# Design review: a nanobody against a DUF433 domain protein

The nanobody covered a largely helical surface of a DUF433 domain-containing protein from Cyanophyceae, where tyrosines and leucines lay among glutamates and a few basic residues.

Target sequence: MVTTVNIGSLIVATSDVCAGRPRINNKRFSVEQIVTLTKEGLSPQQIVSEYSFLTLAEVHAALAYYYANPEQIEQYLEEEMAEYQQLLAQYKSR

Starting nanobody: EVQLVESGGGLVQPGRSLTLSCAASGFTVIFLVMGWYRQAPGKQRELVAAIFLSRTYYADSVKGRFTISRDNAKNSIYLQMNSLRPEDTALYYCAAFRLYGEDDPEYWGQGTQVTVSS

Numbering runs sequentially along each chain and follows no antibody scheme. In the starting model, binder F31 in CDR1 rested on target L42, E50 and Y51, while CDR2 spanned target E40, M81, Y84 and L88. In CDR3, binder Y100 lay against target F29, Q33, L37 and Y51. Other CDR3 and framework residues met the target's C-terminal end around Y91 and R94.

All structures and effects described here came from computational prediction of the interface, and none was measured. Each trial mutated the binder, starting from the best design so far.

## Trial 1: L32Y+R98K

L32Y+R98K ranked far better than the starting design. In CDR3, R98 had only grazed target E50 and Y51, whereas K98 packed against both, formed a salt bridge with E50 and hydrogen-bonded to its backbone. In CDR1, L32 had made no steady contact, and Y32 just brushed target E50. The slimmer lysine probably placed its charge better than arginine, although neither mutation was tested alone. Both were carried forward.

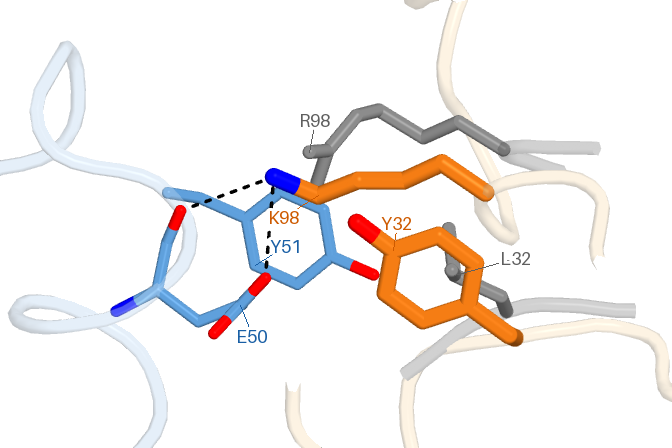
R98K and L32Y beside target E50 and Y51, with old side chains in gray, new ones in orange and target residues in blue. The close-ups each come from a single predicted structure, whose polar contacts are dashed; the text follows the consensus of the predictions, so the two can differ.

## Trial 2: L99Q+Y100W

L99Q+Y100W was expected to reduce affinity sharply. In CDR3, the L99 backbone had hydrogen-bonded to target Y51, and Y100 had occupied the patch formed by target F29, Q33, L37 and Y51. The variant could not be placed reliably, so its contacts offered no explanation.

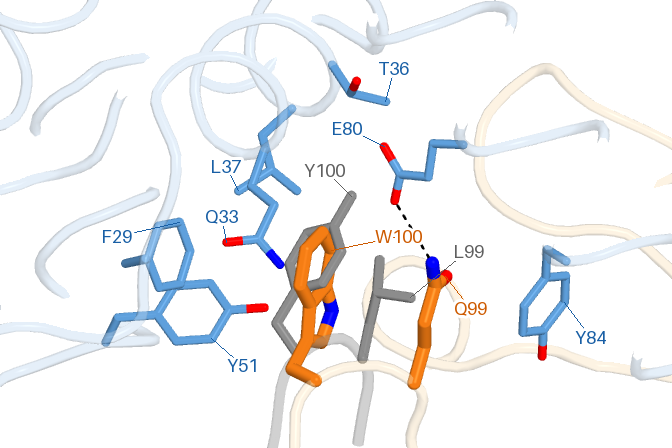
Y100W and L99Q with target F29, Q33, L37, Y51 and E80.

## Trial 3: V33Y+F52L

The V33Y+F52L variant ranked far worse. V33 in CDR1 had rested on target Y91, and F52 in CDR2 on target Y84. No dependable binding mode emerged. A tyrosine may have been too large for the valine's space, but its effect could not be separated from the loss of the F52 ring.

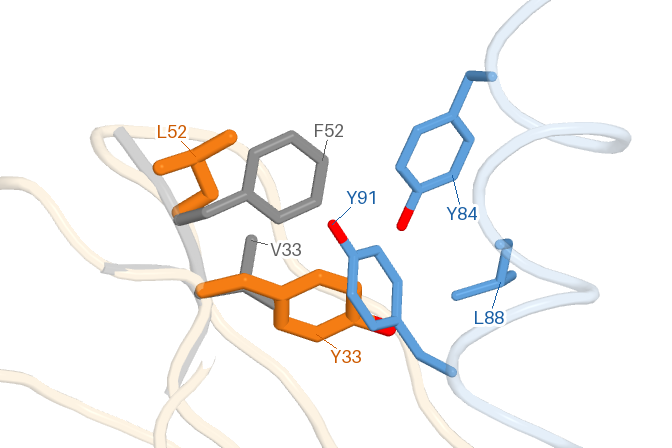
V33Y and F52L laid onto the earlier design's pose, near target Y84, L88 and Y91.

## Trial 4: K98G+L99R+P105D

K98G+L99R+P105D, all in CDR3, was predicted to be strongly deleterious. G98 gave up the lysine's contacts with target E50 and Y51. R99 gained a salt bridge to target E80 and packed against target L87, while binder position 105 stayed off the interface. Losing the lysine, perhaps with added loop flexibility from glycine, may have outweighed the new bridge.

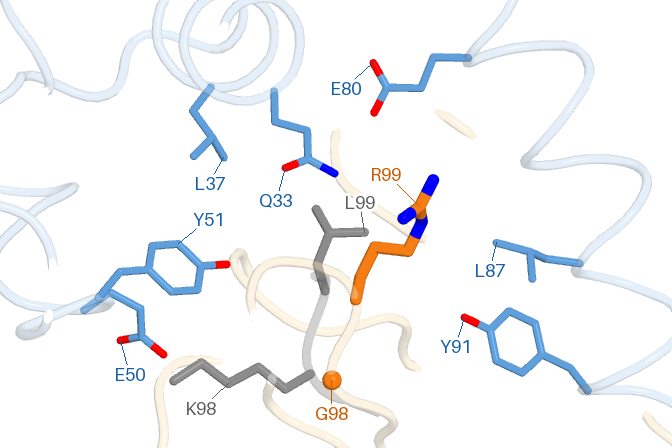
L99R and K98G with target E50, Y51, E80 and L87.

## Trial 5: Y32K+Y100H

With Y32K+Y100H, the nanobody was expected to be a much weaker binder. Binder Y32 had only skimmed target E50, but binder Y100 had packed broadly around target F29 and L37. A smaller, more polar histidine may suit that patch poorly, though the modelled complex was too uncertain to show it.

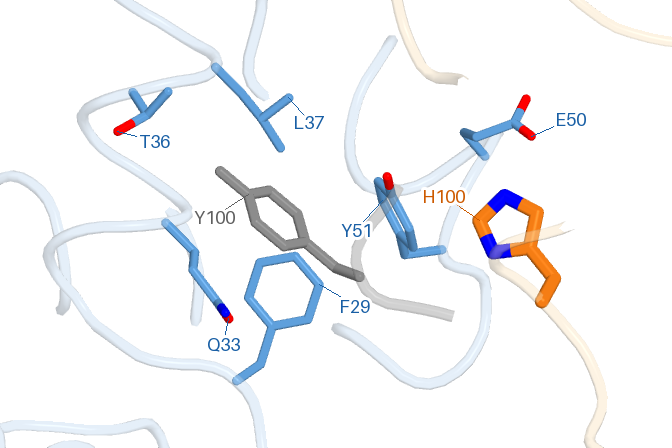
Y100H laid onto the earlier design's pose, among target F29, Q33, L37 and Y51.

## Trial 6: S54P+Y100W

S54P+Y100W was predicted to be neutral and was not kept. Proline removed the hydrogen bonds from CDR2 residue S54 to target E40, while W100 retained the tyrosine's partners and added target T36. Binder I30 and R70 picked up target E40, the latter through a salt bridge, which may have offset the loss. Tryptophan could thus be accommodated at position 100, at least in this pairing.

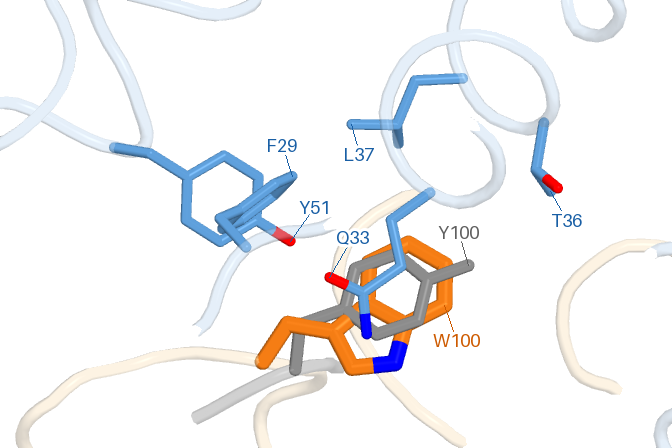
Y100W with target F29, Q33, T36, L37 and Y51.

## Trial 7: K98P+Y100W

K98P+Y100W ranked far worse. P98 lost target E50 and Y51 and only grazed target Y91. W100 lacked the tyrosine's contacts with target F29 and Y51, and the backbone hydrogen bond from binder L99 to target Y51 disappeared. Since tryptophan had been tolerated in trial 6, proline was the likelier cause, removing a charge and possibly distorting CDR3.

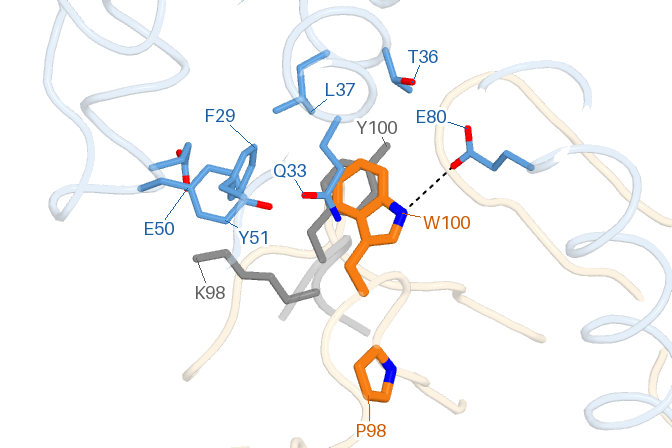
Y100W and K98P near target F29, Q33, T36, L37, E50 and Y51.

## Trial 8: V33Y+F97W

For V33Y+F97W, a large reduction in affinity was expected. Binder V33 and F97 had both leaned on target Y91, with F97 in CDR3 also reaching target R94. The variant had no trustworthy pose, so crowding of two larger rings around target Y91 was only a plausible explanation.

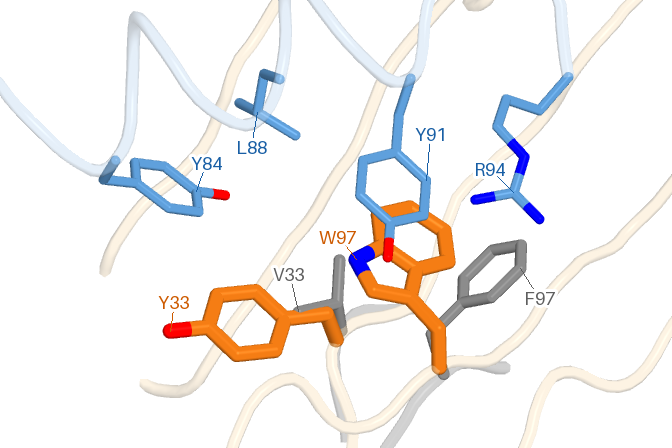
F97W and V33Y with target Y84, L88, Y91 and R94.

## Trial 9: L53K+E102Q

L53K+E102Q was predicted to be highly deleterious. In CDR2, L53 had packed against target E40, whereas K53 reached target T36, E80 and M81. In CDR3, Q102 lost the glutamate's salt bridge to target R28. The nanobody shifted, with its F31 leaving target L42 and E50 and its S54 losing a hydrogen bond to target E40. A new salt bridge to target E80 apparently did not compensate.

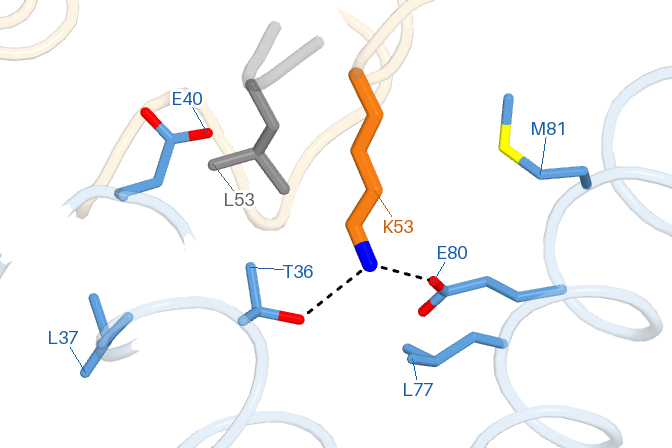
L53K among target T36, E40, E80 and M81.

## Trial 10: F31Y+F97V+Y100F

F31Y+F97V+Y100F ranked much worse than the best design so far. The pose moved, and binder positions 31, 98 and 100 all stopped packing against target Y51. The smaller V97 kept target Y91 but no longer reached R94. Withdrawal from target Y51 was a plausible cost, though it could not be assigned to one mutation.

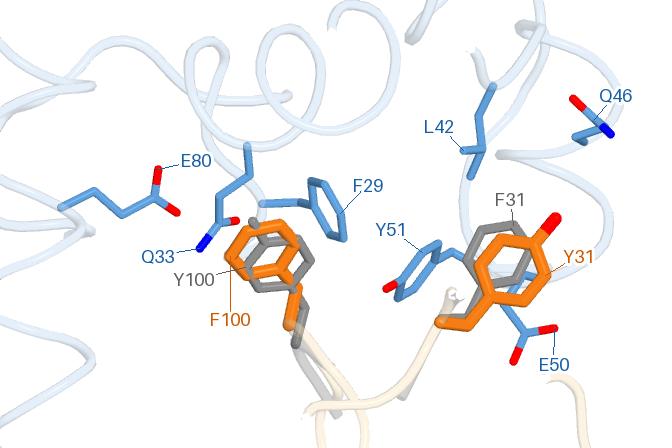
Y100F and F31Y with target F29, L42, E50, Y51 and E80.

## Trial 11: F52V+Y57V

F52V+Y57V ranked about the same and was not carried forward. In CDR2, V52 lost the contact with target Y84, and V57 held target L88 but let go of K92. Elsewhere, binder Y37 regained packing with target Y91, and binder Y100 a hydrogen bond to target E80. Either the two CDR2 rings contributed little or these gains balanced their removal.

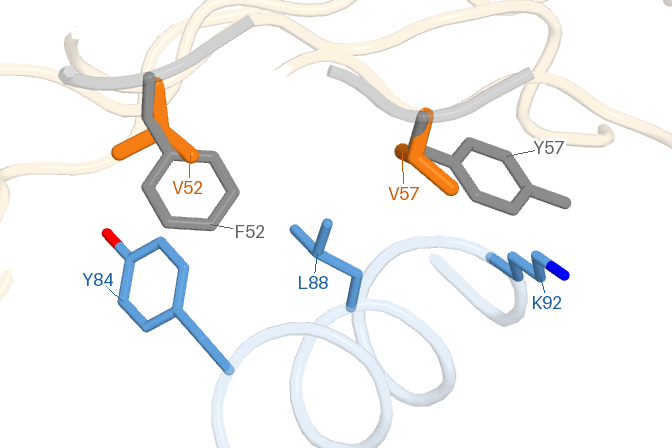
Y57V and F52V beside target Y84, L88 and K92.

## Trial 12: Y57V+K98S+E106D

Y57V+K98S+E106D was expected to give a far weaker binder. V57 behaved as in trial 11, and D106 in CDR3 preserved the salt bridge to target R94. The short S98, however, lost target E50 and Y51, and binder L99 lost its backbone hydrogen bond to target Y51. Suspicion again fell on replacing the lysine.

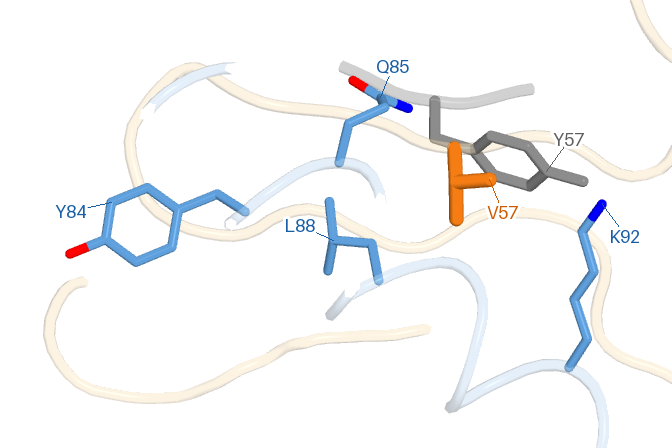
Y57V with target Y84, Q85, L88 and K92.

## Trial 13: L99R+D104T+E106Q

L99R+D104T+E106Q was expected to enhance affinity greatly, and the variant became the best design so far. R99 kept the backbone hydrogen bond to target Y51 and added a salt bridge to target E80 and packing against L87. Binder Y100 also engaged target E80. Position 104 made no steady contact before or after, and Q106 replaced the salt bridge to target R94 with a hydrogen bond.

Arginine's long, charged side chain seemed well matched to a glutamate near a leucine, and binder K98 was present, unlike in trial 4. Removing two acidic residues from CDR3 may also have contributed.

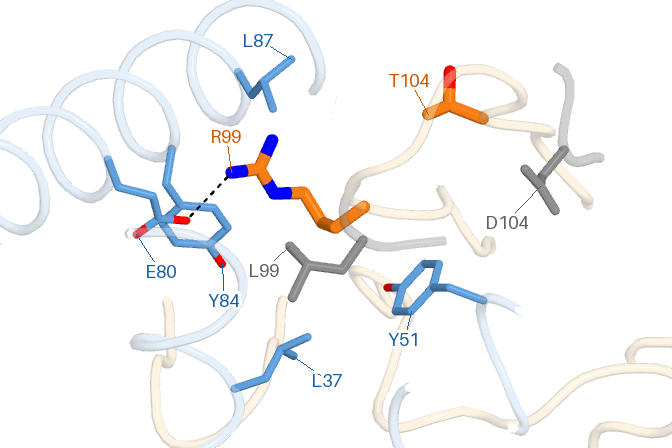
L99R and D104T with target Y51, E80, Y84 and L87.

## Trial 14: Y57F+K98D+Y100F

Y57F+K98D+Y100F ranked far worse than the trial 13 design. Binder Y57 had touched target L88 and K92, K98 had paired with target E50, and Y100 had hydrogen-bonded to target E80. No reliable complex was predicted, but aspartate would likely repel target E50, and F100 lacked a hydroxyl to offer target E80.

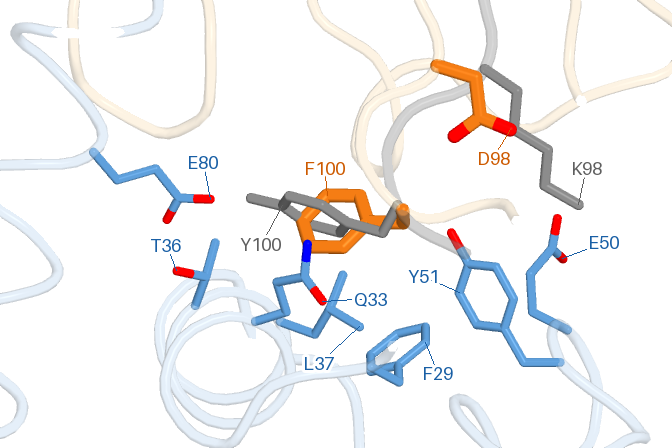
Y100F and K98D near target F29, E50, Y51 and E80.

## Trial 15: K98Q+R99L+Q106E

K98Q+R99L+Q106E was predicted to be strongly deleterious. Q98 and L99 made only glancing contacts, and the salt bridges to target E50 and E80 were gone. E106 restored the bridge to target R94, which suggested that this pairing was worth less than the two lost.

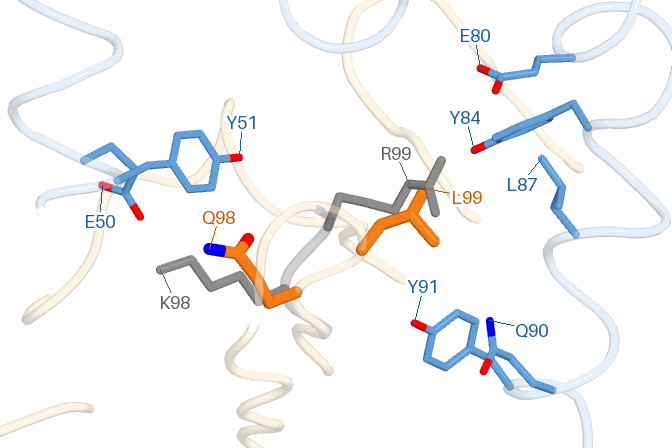
R99L and K98Q with target E50, Y51, E80, L87 and Y91.

## Trial 16: Y57F+K98P+Y100W

The Y57F+K98P+Y100W variant was expected to be a much weaker binder. F57 kept target L88 and exchanged K92 for Y84. As in trial 7, P98 lost target E50 and Y51, and the backbone of binder residue 99 released target Y51. W100 lost target F29, Y51 and E80. The presence of binder R99 did not rescue this arrangement.

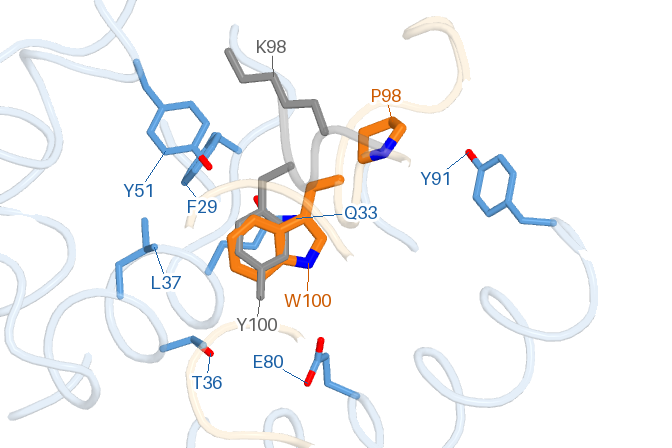
Y100W and K98P among target Q33, T36, L37, Y51 and Y91.

## Trial 17: V33M+R55K+F97W

V33M+R55K+F97W ranked far worse. M33 extended from target Y91 to Y84 and L88, and W97 stayed on target Y91. In CDR2, R55 had formed a salt bridge with target E80 and packed against M81 and Y84, but K55 kept only target M81. Binder R99 also lost its bridge to target E80. Extra hydrophobic contact apparently could not replace those charge pairs.

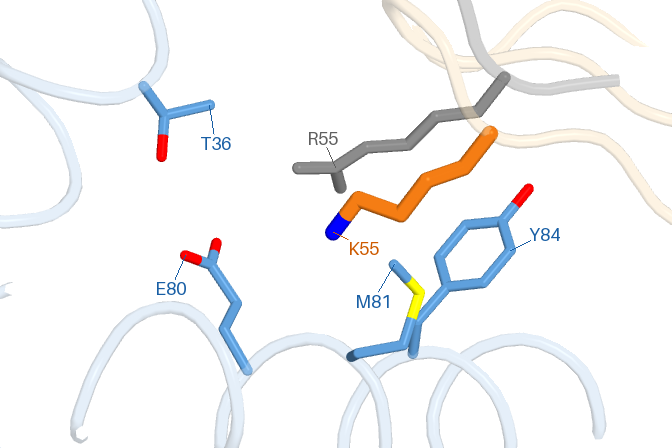
R55K with target T36, E80, M81 and Y84.

## Trial 18: T28S+Y57F

T28S+Y57F was expected to reduce affinity substantially. S28 in CDR1 lost a faint contact with target E50, and F57 moved from target K92 to Q85 while keeping L88. Framework contacts shifted toward target L88, and binder R55 left target Y84. These changes did not readily explain so large a drop, since V57 in trial 11 had also lacked the hydroxyl and the target K92 contact.

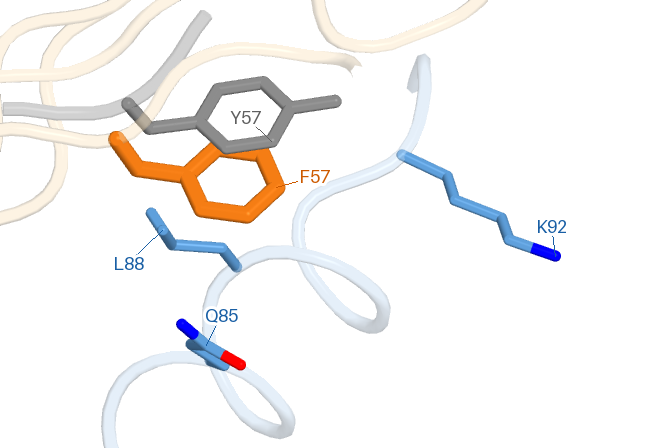
Y57F beside target Q85, L88 and K92.

## Trial 19: R55F+K98L+R99F

R55F+K98L+R99F was predicted to be highly deleterious. F55 still packed against target M81 and Y84, L98 touched target Y51, and F99 met target Y84. Their predecessors' salt bridges to target E50 and E80 vanished, as did hydrogen bonds from binder S54 to target E40 and binder Y100 to target E80. Nonpolar side chains seemed a poor match for this acidic surface.

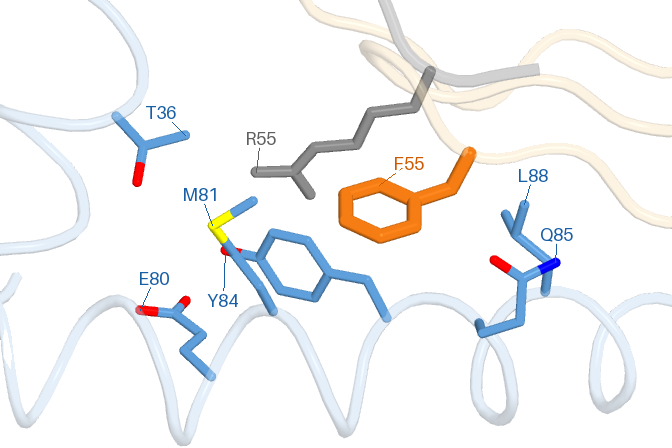
R55F with target E80, M81, Y84 and L88.

## The final design

The best design overall came from trial 13. It carried L32Y+R98K+L99R+D104T+E106Q, ranked far better than the start and had a confidently predicted interface.

Final sequence: EVQLVESGGGLVQPGRSLTLSCAASGFTVIFYVMGWYRQAPGKQRELVAAIFLSRTYYADSVKGRFTISRDNAKNSIYLQMNSLRPEDTALYYCAAFKRYGEDTPQYWGQGTQVTVSS

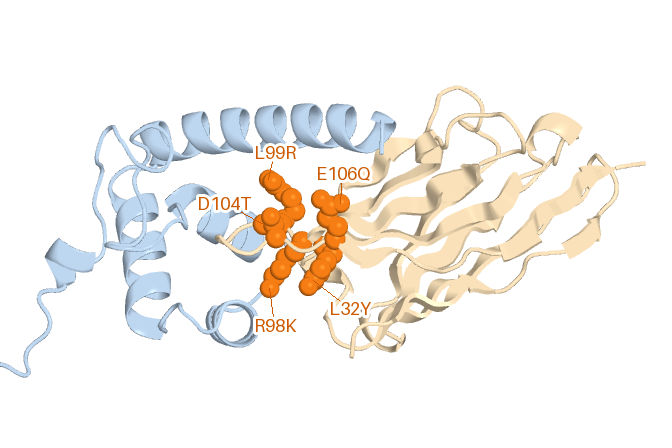
The final complex, with the target in pale blue, the binder in pale orange and side chains that differ from the start as orange spheres.

## What this target wants from a binder

The predictions favored positive charges placed against target E50 and E80: lysine at binder position 98 for the first, and arginines at 55 and 99 for the second. Every variant that replaced K98 ranked far worse. Mutations always came in groups, however, so each residue's role remained an inference.

The favored design also surrounded target Y51 with binder F31, K98, Y100 and the backbone of residue 99. Position 100 suited a large aromatic ring, with tyrosine also able to hydrogen-bond to target E80. Binder V33, F97 and framework Y37 covered target Y91, binder L53 and S54 met target E40, and binder E102 paired with target R28. Binder positions 52, 54, 57 and 106 tolerated change in some combinations, although Y57F appeared only in far worse variants.

The predictions argued against enlarging binder residues 33 and 97, moving the loops away from target Y51 and, most consistently, exchanging the basic residues that face target E50 and E80 for neutral or acidic ones.